# Reading a minibinder's interface with hydroxymethylpyrimidine kinase

The target is hydroxymethylpyrimidine kinase from Fibrobacteraceae: MNFALTIAGFDGSAGAGILADVKTMAHFGVFCESVCTALTQQNEDEFVAPGWVIWERIEAQLETLFAKRQFKFVKIGLVEKAKVLQRIVEFVREKSPDAYIVWDPIASASAGFHFMRSAERDEFMPVMKQIDLVTPNLDEFGFLGFEQAASRGKFEFGKDFALLLKGGHSTDDEAVDTLWDRDGKQYKFTSPRIPGNGKHGTGCHLSSAILANLALGHTLPESCQIAKNYLTELLQSGEGRLAKDF

The starting minibinder has 91 residues: MTIDPRGRAELRVDGYELTAPRVGDRVHVFVIRTGPVAKVYPHQLFELGDYETFVRERLPRELPEALRRELARFVLAASRAFLAQVRAARR

The two are predicted to dock like this:
């Protein structure tokens, strides 16, 4: 049995965070364990407080799980700051050197709370070079400064890590995602644009579905397309801002 | 066309890559237009036992006619090979 691990925030509404990650992995038949980085106070419409978990408590959770098994597929979501991300990545690389690590950078909650500060931008890039796939939306792509870093020679698209930009170059009736894979190729993925106000936690569902399908042995472009199709189904489910992801 | 023992078929045609990974009794079908900027078309998923209905009724209409014929042949050949693999594994 291939075990996946999500290292992310707890969202009591189950629309995002650890619960969304675990449900998504289960949908694809992947057993997923978890480490909590934040005990957030939120629902699908309101974000009250992040409730950051201190590093020592994150480390204790990691140590207990890794004492029992290795994880070849690891998702990292909400983290307080670049130093926490760095310590998590170093831990995982030490214990599972060949793990496939996805980071879903979360700059803000869907309810409007902002997590990332621009002053930390330059601290993230060295850590991302130790990660296999980074999956920003358009705002997170801008916050992390990929284009500026590339123009300064500090980052190279298609080489340093795989990068999936969620959104960006949409047309009239289509949403477009772009993947720069480490093979130097660029891939574009399209789906129908789904009308409405969106669903809480769709970024978590997308990145978790990608990792689940990598764990099932699909290629990265295939995994992205499977995940994008899944997300389309979720966007069409239910009536409110919580997807029917069960 | 190549087919591996784990149930994955692939075929390269001029300008396109067709792939069909099987997971249990379900088959994914991908069409990728190749190039420095590749386009991954929306994929299809079908039950292996329904492969003839899929080919008859669900091939993407937006693809060029010649490519749709190649996709039809690819899905038929891959599905028949997958059925043989499933039957052999049940013995």
């Amino acid at each position: 049995m291939n075990f996946a691990l999500t290292i992310a925030g707890f969202d009591g509404s189950a629309g995002a965070g650890i619960l969304a990650d675990v449900k998504t992995m289960a949908h694809f038949g992947v057993f997923c364990e978890s480490v909590c980085t934040a005990l957030t106070q939120q629902n699908e419409d309101e974000f009250v407080a992040p409730g950051w978990v201190i590093w020592e408590r994150i480390e204790a959770q990691l140590e207990t799980l890794f004492a029992k098994r290795q994880f070849k597929f690891v998702k990292i979501g909400l983290v307080e700051k670049a130093k926490v991300l760095q310590r998590i990545v170093e831990f995982v690389r030490e214990k599972s050197p060949d793990a496939y690590i996805v980071w879903d950078p979360i700059a803000s909650a869907s309810a409007g709370f902002h997590f990332m500060r621009s002053a930390e931008r330059d601290e993230f890039m060295p850590v991302m070079k130790q990660i296999d796939l980074v999956t920003p939306n358009l705002d997170e792509f801008g916050f992390l400064g990929f284009e500026q870093a590339a123009s300064r020679g500090k980052f190279e698209f298609g080489k340093d890590f795989a990068l999936l930009l969620k959104g960006g170059h949409s047309t009239d009736d289509e949403a477009v995602d772009t993947l720069w894979d480490r093979d130097g190729k660029q891939y574009k993925f399209t789906s129908p644009r789904i009308p409405g106000n969106g669903k809480h936690g769709t970024g978590c569902h997308l990145s978790s579905a990608i990792l689940a399908n990598l764990a099932l042995g699909h290629t990265l472009p295939e995994s992205c397309q499977i995940a994008k199709n899944y997300l389309t189904e979720l966007l069409q489910s239910g009536e409110g801002r919580l997807a029917k992801d069960f | 066309m190549t087919i591996d023992p784990r149930g994955r078929a692939e075929l390269r045609v001029d300008g396109y890559e067709l792939t069909a990974p099987r997971v249990g009794d379900r088959v994914h079908v991908f069409v990728i237009r190749t190039g420095p900027v590749a386009k991954v078309y929306p994929h299809q998923l079908f039950e292996l036992g329904d492969y003839e209905t899929f080919v008859r009724e669900r091939l993407p209409r937006e693809l060029p006619e010649a490519l749709r014929r190649e996709l039809a042949r690819f899905v038929l050949a891959a599905s028949r090979a997958f059925l043989a693999q499933v039957r052999a594994a049940r013995r």

Every structure and outcome here is computed, and none comes from an experiment.

The target's site combines a strand (Lys185 to Thr190), a loop carrying His218, and a helix bearing Glu222, Gln225, Ile226 and Asn229. Binder residues 36 to 40 run alongside the strand, Pro21 meets the loop, and Arg8, Thr19, His28, Phe30 and His43 face the helix.

Each step mutates the baseline, the best design so far. Residues belong to the binder unless marked as the target's.

## The loops flanking the paired strand

Problem 1. Is p.Pro42Asn better, worse or a tie?

Solution. Worse, by prediction. In its loop, Pro42 grazes target Thr190 and Gln225. Asparagine keeps no lasting contact, and Val40 loses target Tyr187. Proline's rigidity may help position the neighbouring strand.

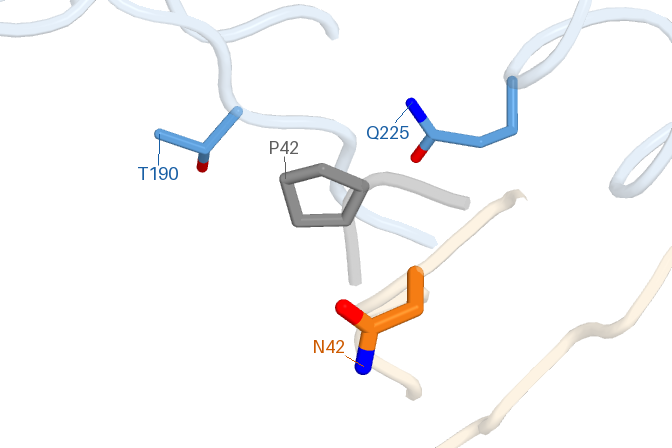
The p.Pro42Asn site beside target Thr190 and Gln225, with the old side chain gray, the new one orange and target residues blue. Here and below, any dashes link polar atoms that lie close in one sampled model; only those that persist from model to model count as bonds in the text.

Problem 2. Do p.Pro36Ile and p.Pro42Phe together improve the fit?

Solution. No, predicted binding worsens greatly. Pro36 makes a backbone hydrogen bond with target Gln186, and with both loop prolines replaced, the binder cannot be placed reliably. This step alone cannot divide the blame.

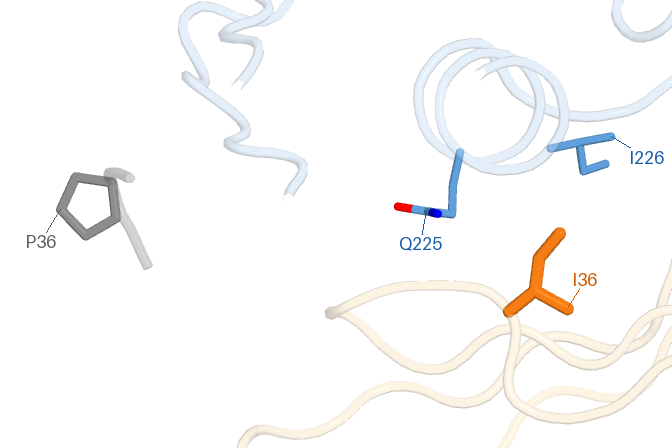
The p.Pro36Ile mutation, with the variant laid onto the baseline's pose and target Gln225 and Ile226 drawn.

Problem 3. Would p.Pro36Ile alone mature affinity?

Solution. No, it sharply erodes predicted affinity. Even with Pro42 intact, the arrangement that bonds Pro36 to target Gln186 gives way to an uncertain placement. Isoleucine branches next to the backbone, which may suit this loop poorly.

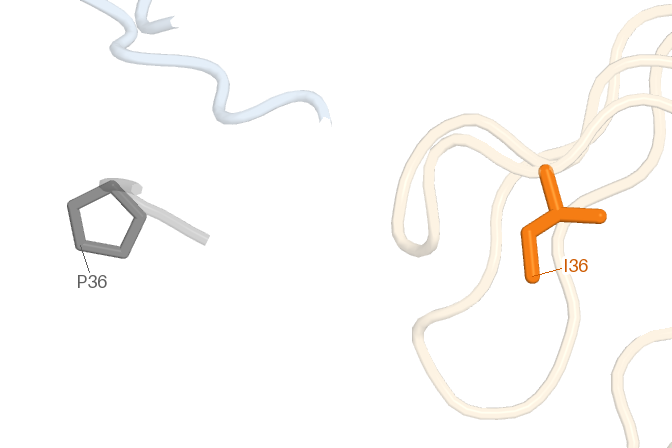
The p.Pro36Ile site, with the variant laid onto the baseline's pose.

Problem 4. Suppose p.Tyr41Leu were present. Would the binder be poorer?

Solution. No, it is predicted to be better, and it becomes the baseline. Tyrosine and the smaller leucine both merely brush target Gln225 from this loop, so the contacts do not explain the gain.

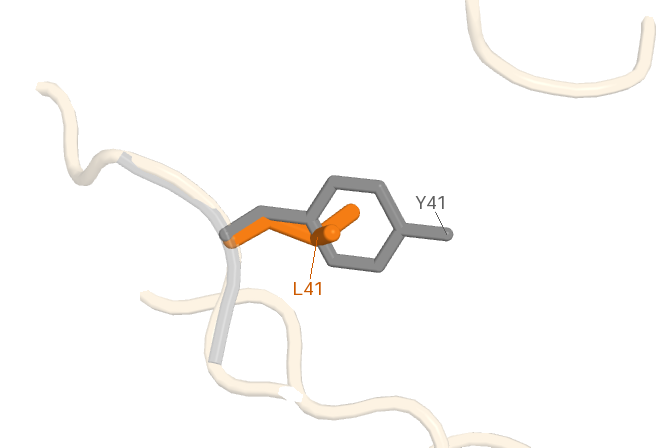
A close view of p.Tyr41Leu.

Problem 5. Is p.Pro36Lys favourable or unfavourable for binding?

Solution. Neither; it looks neutral in the prediction, and Pro36 stays. In this baseline, proline only skims target Gln186, as does lysine. Tolerance of unbranched lysine fits the branching idea, although isoleucine was tried on a different baseline.

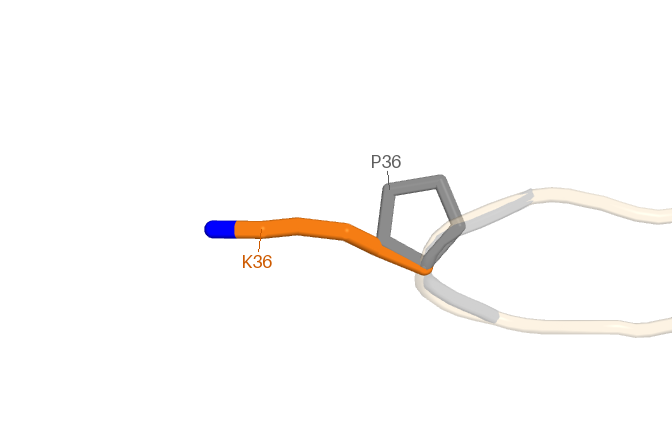
A close view of p.Pro36Lys.

## The sheet facing the target's helix and loop

Problem 6. Which tag fits p.Thr19Lys with p.Pro36Thr: better, worse or tie?

Solution. Far worse, as modelled. Thr19, on the third strand, hydrogen-bonds to target Glu222, whereas the variant has no dependable placement. Lysine offers a complementary charge but may be too long, and threonine brings branching back to position 36. Either could be responsible.

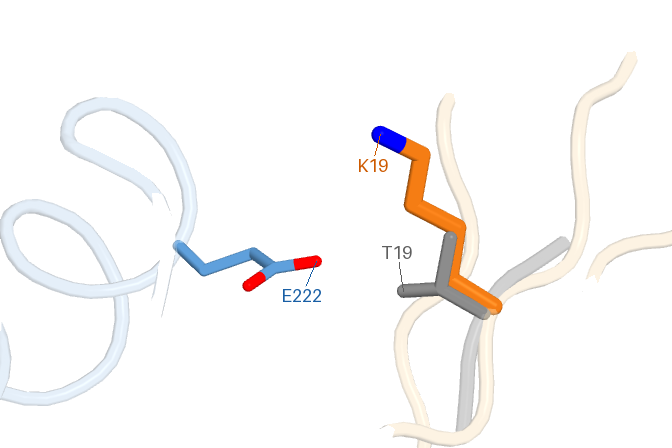
The p.Thr19Lys site with target Glu222.

Problem 7. Do p.Pro21Asn and p.Phe30Tyr improve complementarity?

Solution. No, computed binding is much worse. Pro21 rests against target His218, while Phe30, on the fourth strand, lies across target Glu222, Gln225 and Ile226. Both replacements add polar groups that may be costly to bury, but the variant's position is too uncertain to tell.

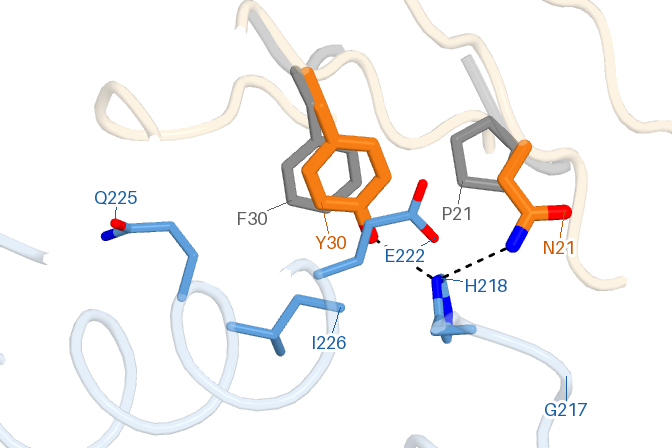
The p.Phe30Tyr and p.Pro21Asn sites with target His218, Glu222, Gln225 and Ile226.

Problem 8. Does p.Pro21Leu count as affinity maturation?

Solution. No, expected affinity falls steeply. Leucine keeps target His218 and reaches target Glu222, but Thr19 loses its hydrogen bond to that glutamate. His28 also loses target His218, and His43 loses target Ile226. The larger side chain may gain its contact by displacing its neighbours.

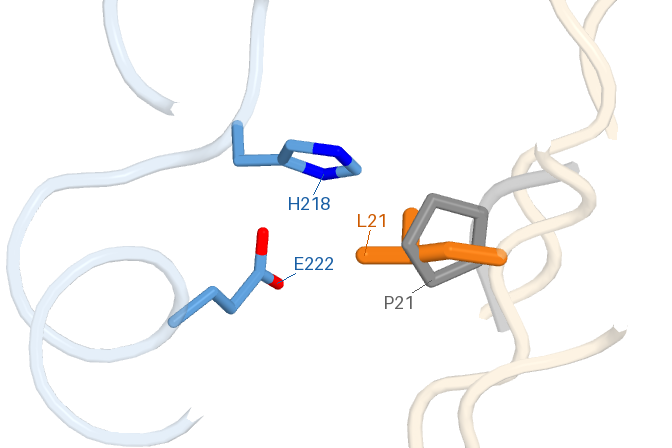
The p.Pro21Leu site with target His218 and Glu222.

## The paired strand and positions beyond it

Problem 9. With p.Val37Thr and p.Val40Trp, would this be a poorer binder?

Solution. Yes, a far poorer one by prediction. Val37 leans on target Gln186 and Lys188. Val40, on the fifth strand, nestles among target Tyr187, Phe189 and Gln225 and bonds to the backbone of target Lys188. The variant finds no convincing placement, perhaps because tryptophan is too bulky, though its effect is not isolated.

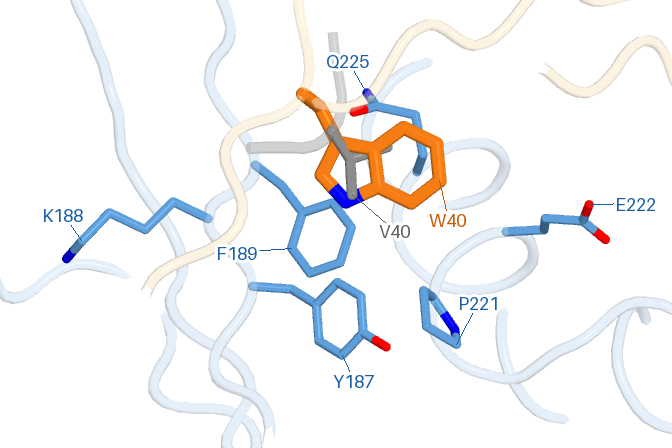
The p.Val40Trp site with target Tyr187, Lys188, Phe189 and Gln225.

Problem 10. Does p.Gln85Asn favour or disfavour binding?

Solution. Neither; predicted binding is about the same, and the baseline stands. On the binder's second helix, neither amide side chain holds a contact with the target.

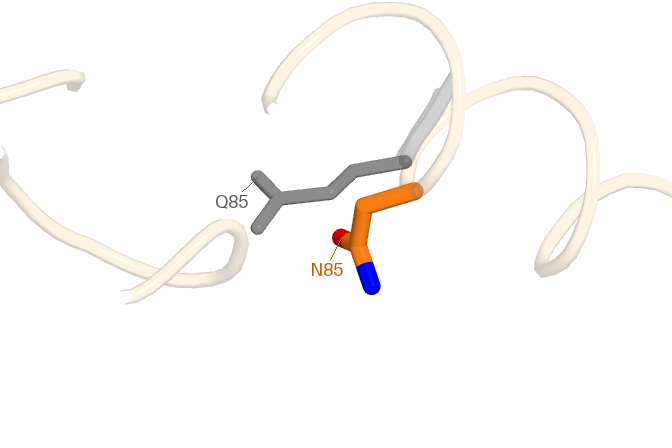
A close view of p.Gln85Asn.

Problem 11. Better, worse or tie: where does p.Val40Ile with p.Pro42Ala fall?

Solution. It is computed to be much worse. Ile40 retains target Phe189 and Gln225 but loses target Tyr187 and the backbone bond to target Lys188. Ala42 drops proline's light contacts, His28 loses target His218, and His43 loses target Ile226. Extra bulk, a looser loop or both may disturb the strand pairing.

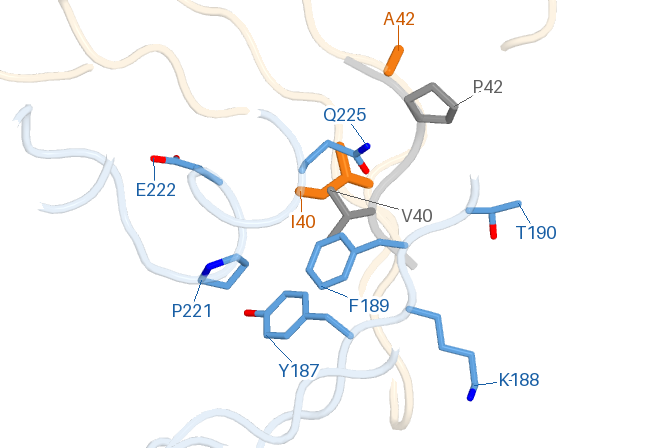
The p.Val40Ile and p.Pro42Ala sites with target Tyr187 to Thr190 and Gln225.

Problem 12. Do p.Ala38Gln and p.Lys39Glu make the surfaces more complementary?

Solution. Yes, predicted binding improves, and both strand mutations join the baseline. Gln38 preserves alanine's backbone bonds to target Gln186 and Lys188 and its contact with target Tyr187, while adding packing against that Gln186. Lys39 hardly reaches target Lys188 and Thr190, but Glu39 settles against that lysine, plausibly replacing repulsion with attraction. Val37 gains target Tyr187, while His43 loses target Asn229. Neither mutation can claim the credit alone.

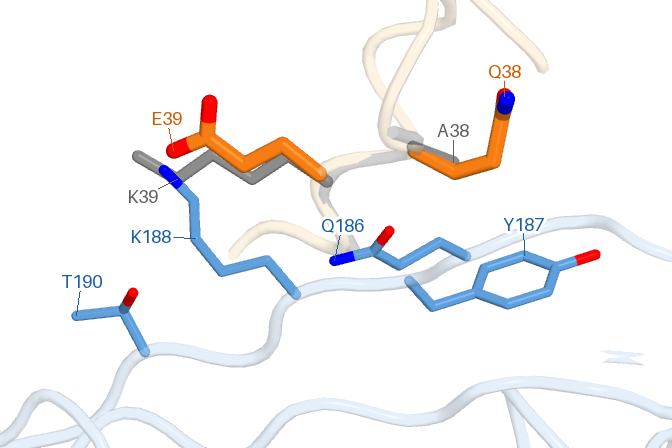
The p.Ala38Gln and p.Lys39Glu sites with target Gln186, Tyr187, Lys188 and Thr190.

Problem 13. Would p.Gln38Glu with p.Val40Leu be an affinity-maturing change?

Solution. No, it erodes modelled affinity. The backbone bonds survive and Leu40 adds target Pro221, but Glu38 gives up packing against target Gln186. His43 trades target Gln225 for target Asn229. The cost could lie in the new charge or the larger side chain.

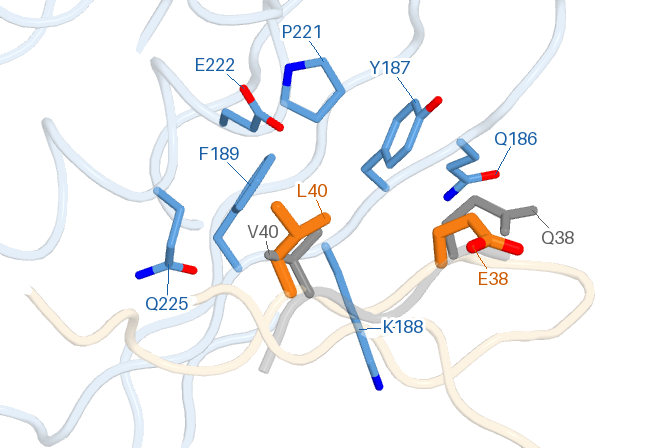
The p.Val40Leu and p.Gln38Glu sites with target Gln186 to Phe189, Pro221 and Gln225.

Problem 14. Suppose the binder carried p.Val23Gln and p.Gln38Tyr. Would it bind more poorly?

Solution. No, it is expected to bind better, and both mutations are carried forward. Tyr38 keeps the backbone bonds and target Tyr187, and its other packing moves from target Gln186 to Lys185. An aromatic ring can lie well along a lysine's hydrocarbon stem. On the third strand, Val23 only grazes target His218, while Gln23 also brushes target Phe28 and Leu216. His43 regains target Asn229. Each mutation's share is unknown.

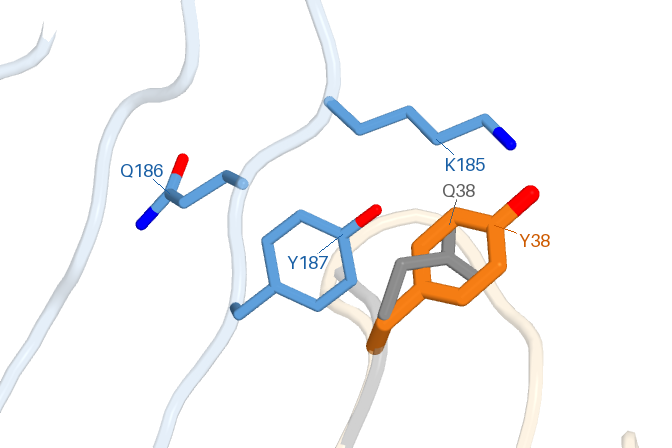
The p.Gln38Tyr site with target Lys185, Gln186 and Tyr187.

Problem 15. Are p.Val37Pro and p.Tyr38Pro together favourable or unfavourable?

Solution. Strongly unfavourable, by prediction. Val37 and Tyr38 cover target Lys185 to Lys188, and without them no reliable complex emerges. Proline lacks a backbone amide hydrogen and fits strands badly, so the pairing probably breaks.

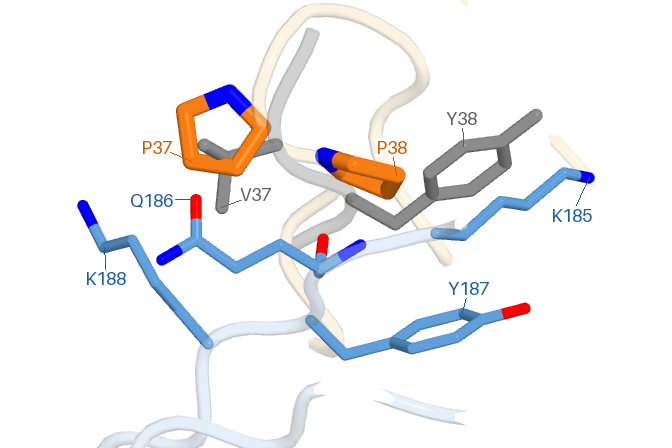
The p.Tyr38Pro and p.Val37Pro sites with target Lys185 to Lys188.

## Around target Glu222

Problem 16. Should p.Phe30Gly with p.Pro42Leu be tagged better, worse or tie?

Solution. Worse, by a wide predicted margin. Of the ring's contacts with the helix, Gly30 keeps only a faint touch on target Gln225, and Leu42 holds no contact. The binder shifts: Pro21 moves from target His218 to Ile226, Arg8 presses against target Glu222, and Gln23 against target Phe28. Thr19 loses its hydrogen bond, and Val37 loses target Tyr187. The gap left by the ring is a plausible cause, though the loop mutation may contribute.

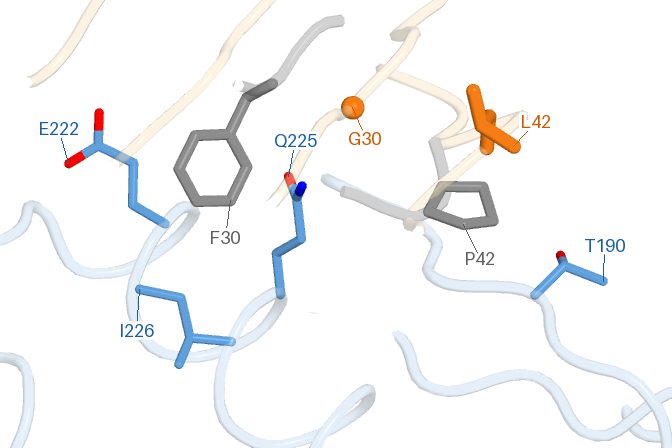
The p.Phe30Gly and p.Pro42Leu sites with target Thr190, Glu222, Gln225 and Ile226.

Problem 17. Do p.Arg8His and p.Thr19Tyr improve the match to the target?

Solution. No, predicted binding worsens greatly. Target Glu222 loses both its salt bridge with Arg8, on the second strand, and its hydrogen bond with Thr19. The replacements scarcely meet it, probably because histidine is shorter and mostly neutral, while tyrosine puts its hydroxyl elsewhere.

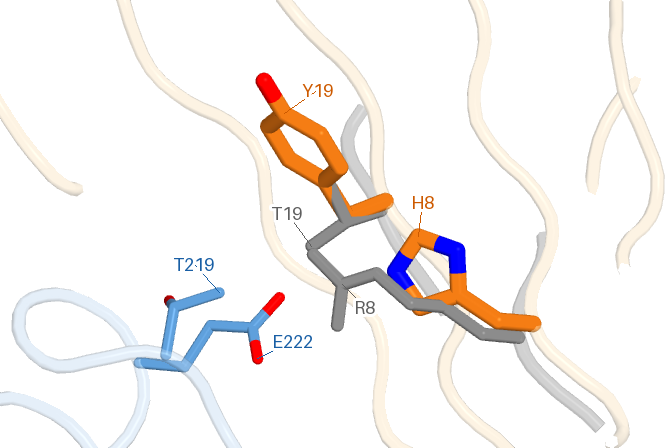
The p.Arg8His and p.Thr19Tyr sites with target Thr219 and Glu222.

## The whole interface

The best design, from step 14, carries p.Val23Gln, p.Ala38Tyr, p.Lys39Glu and p.Tyr41Leu. It is predicted to bind far better than the start, with a confidently modelled interface.

Its sequence is: MTIDPRGRAELRVDGYELTAPRQGDRVHVFVIRTGPVYEVLPHQLFELGDYETFVRERLPRELPEALRRELARFVLAASRAFLAQVRAARR

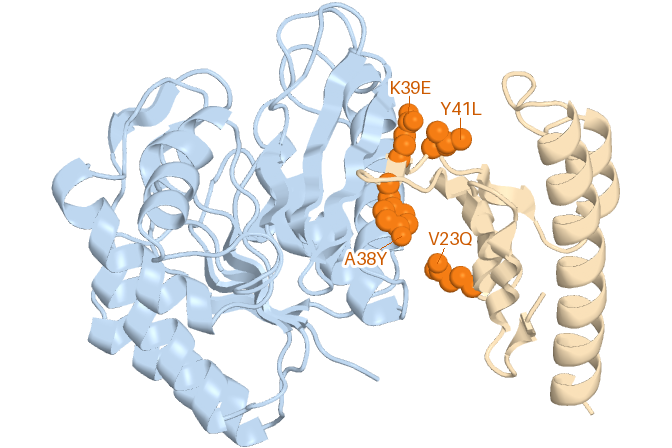
The final complex, with the target pale blue, the binder pale orange and side chains that differ from the start as orange spheres.

What does this target want? Along its strand, the predictions favour backbone pairing through binder positions 38 and 40, with valines at 37 and 40, an aromatic residue at 38 and an acidic one at 39 beside target Lys188. Against its helix and loop, they favour Arg8 and Thr19 as polar partners for target Glu222, with the rings of Pro21, His28, Phe30 and His43 supplying the packing. Leu41 helps for unclear reasons, while Gln23, Tyr38 and Glu39 are supported only by paired mutations.

The predictions disfavour leucine at 21, isoleucine at 36 and replacing Pro42. On the less direct evidence of paired mutations, they also argue against enlarging Val40, putting prolines at 37 and 38, removing the Phe30 ring or replacing the partners of target Glu222.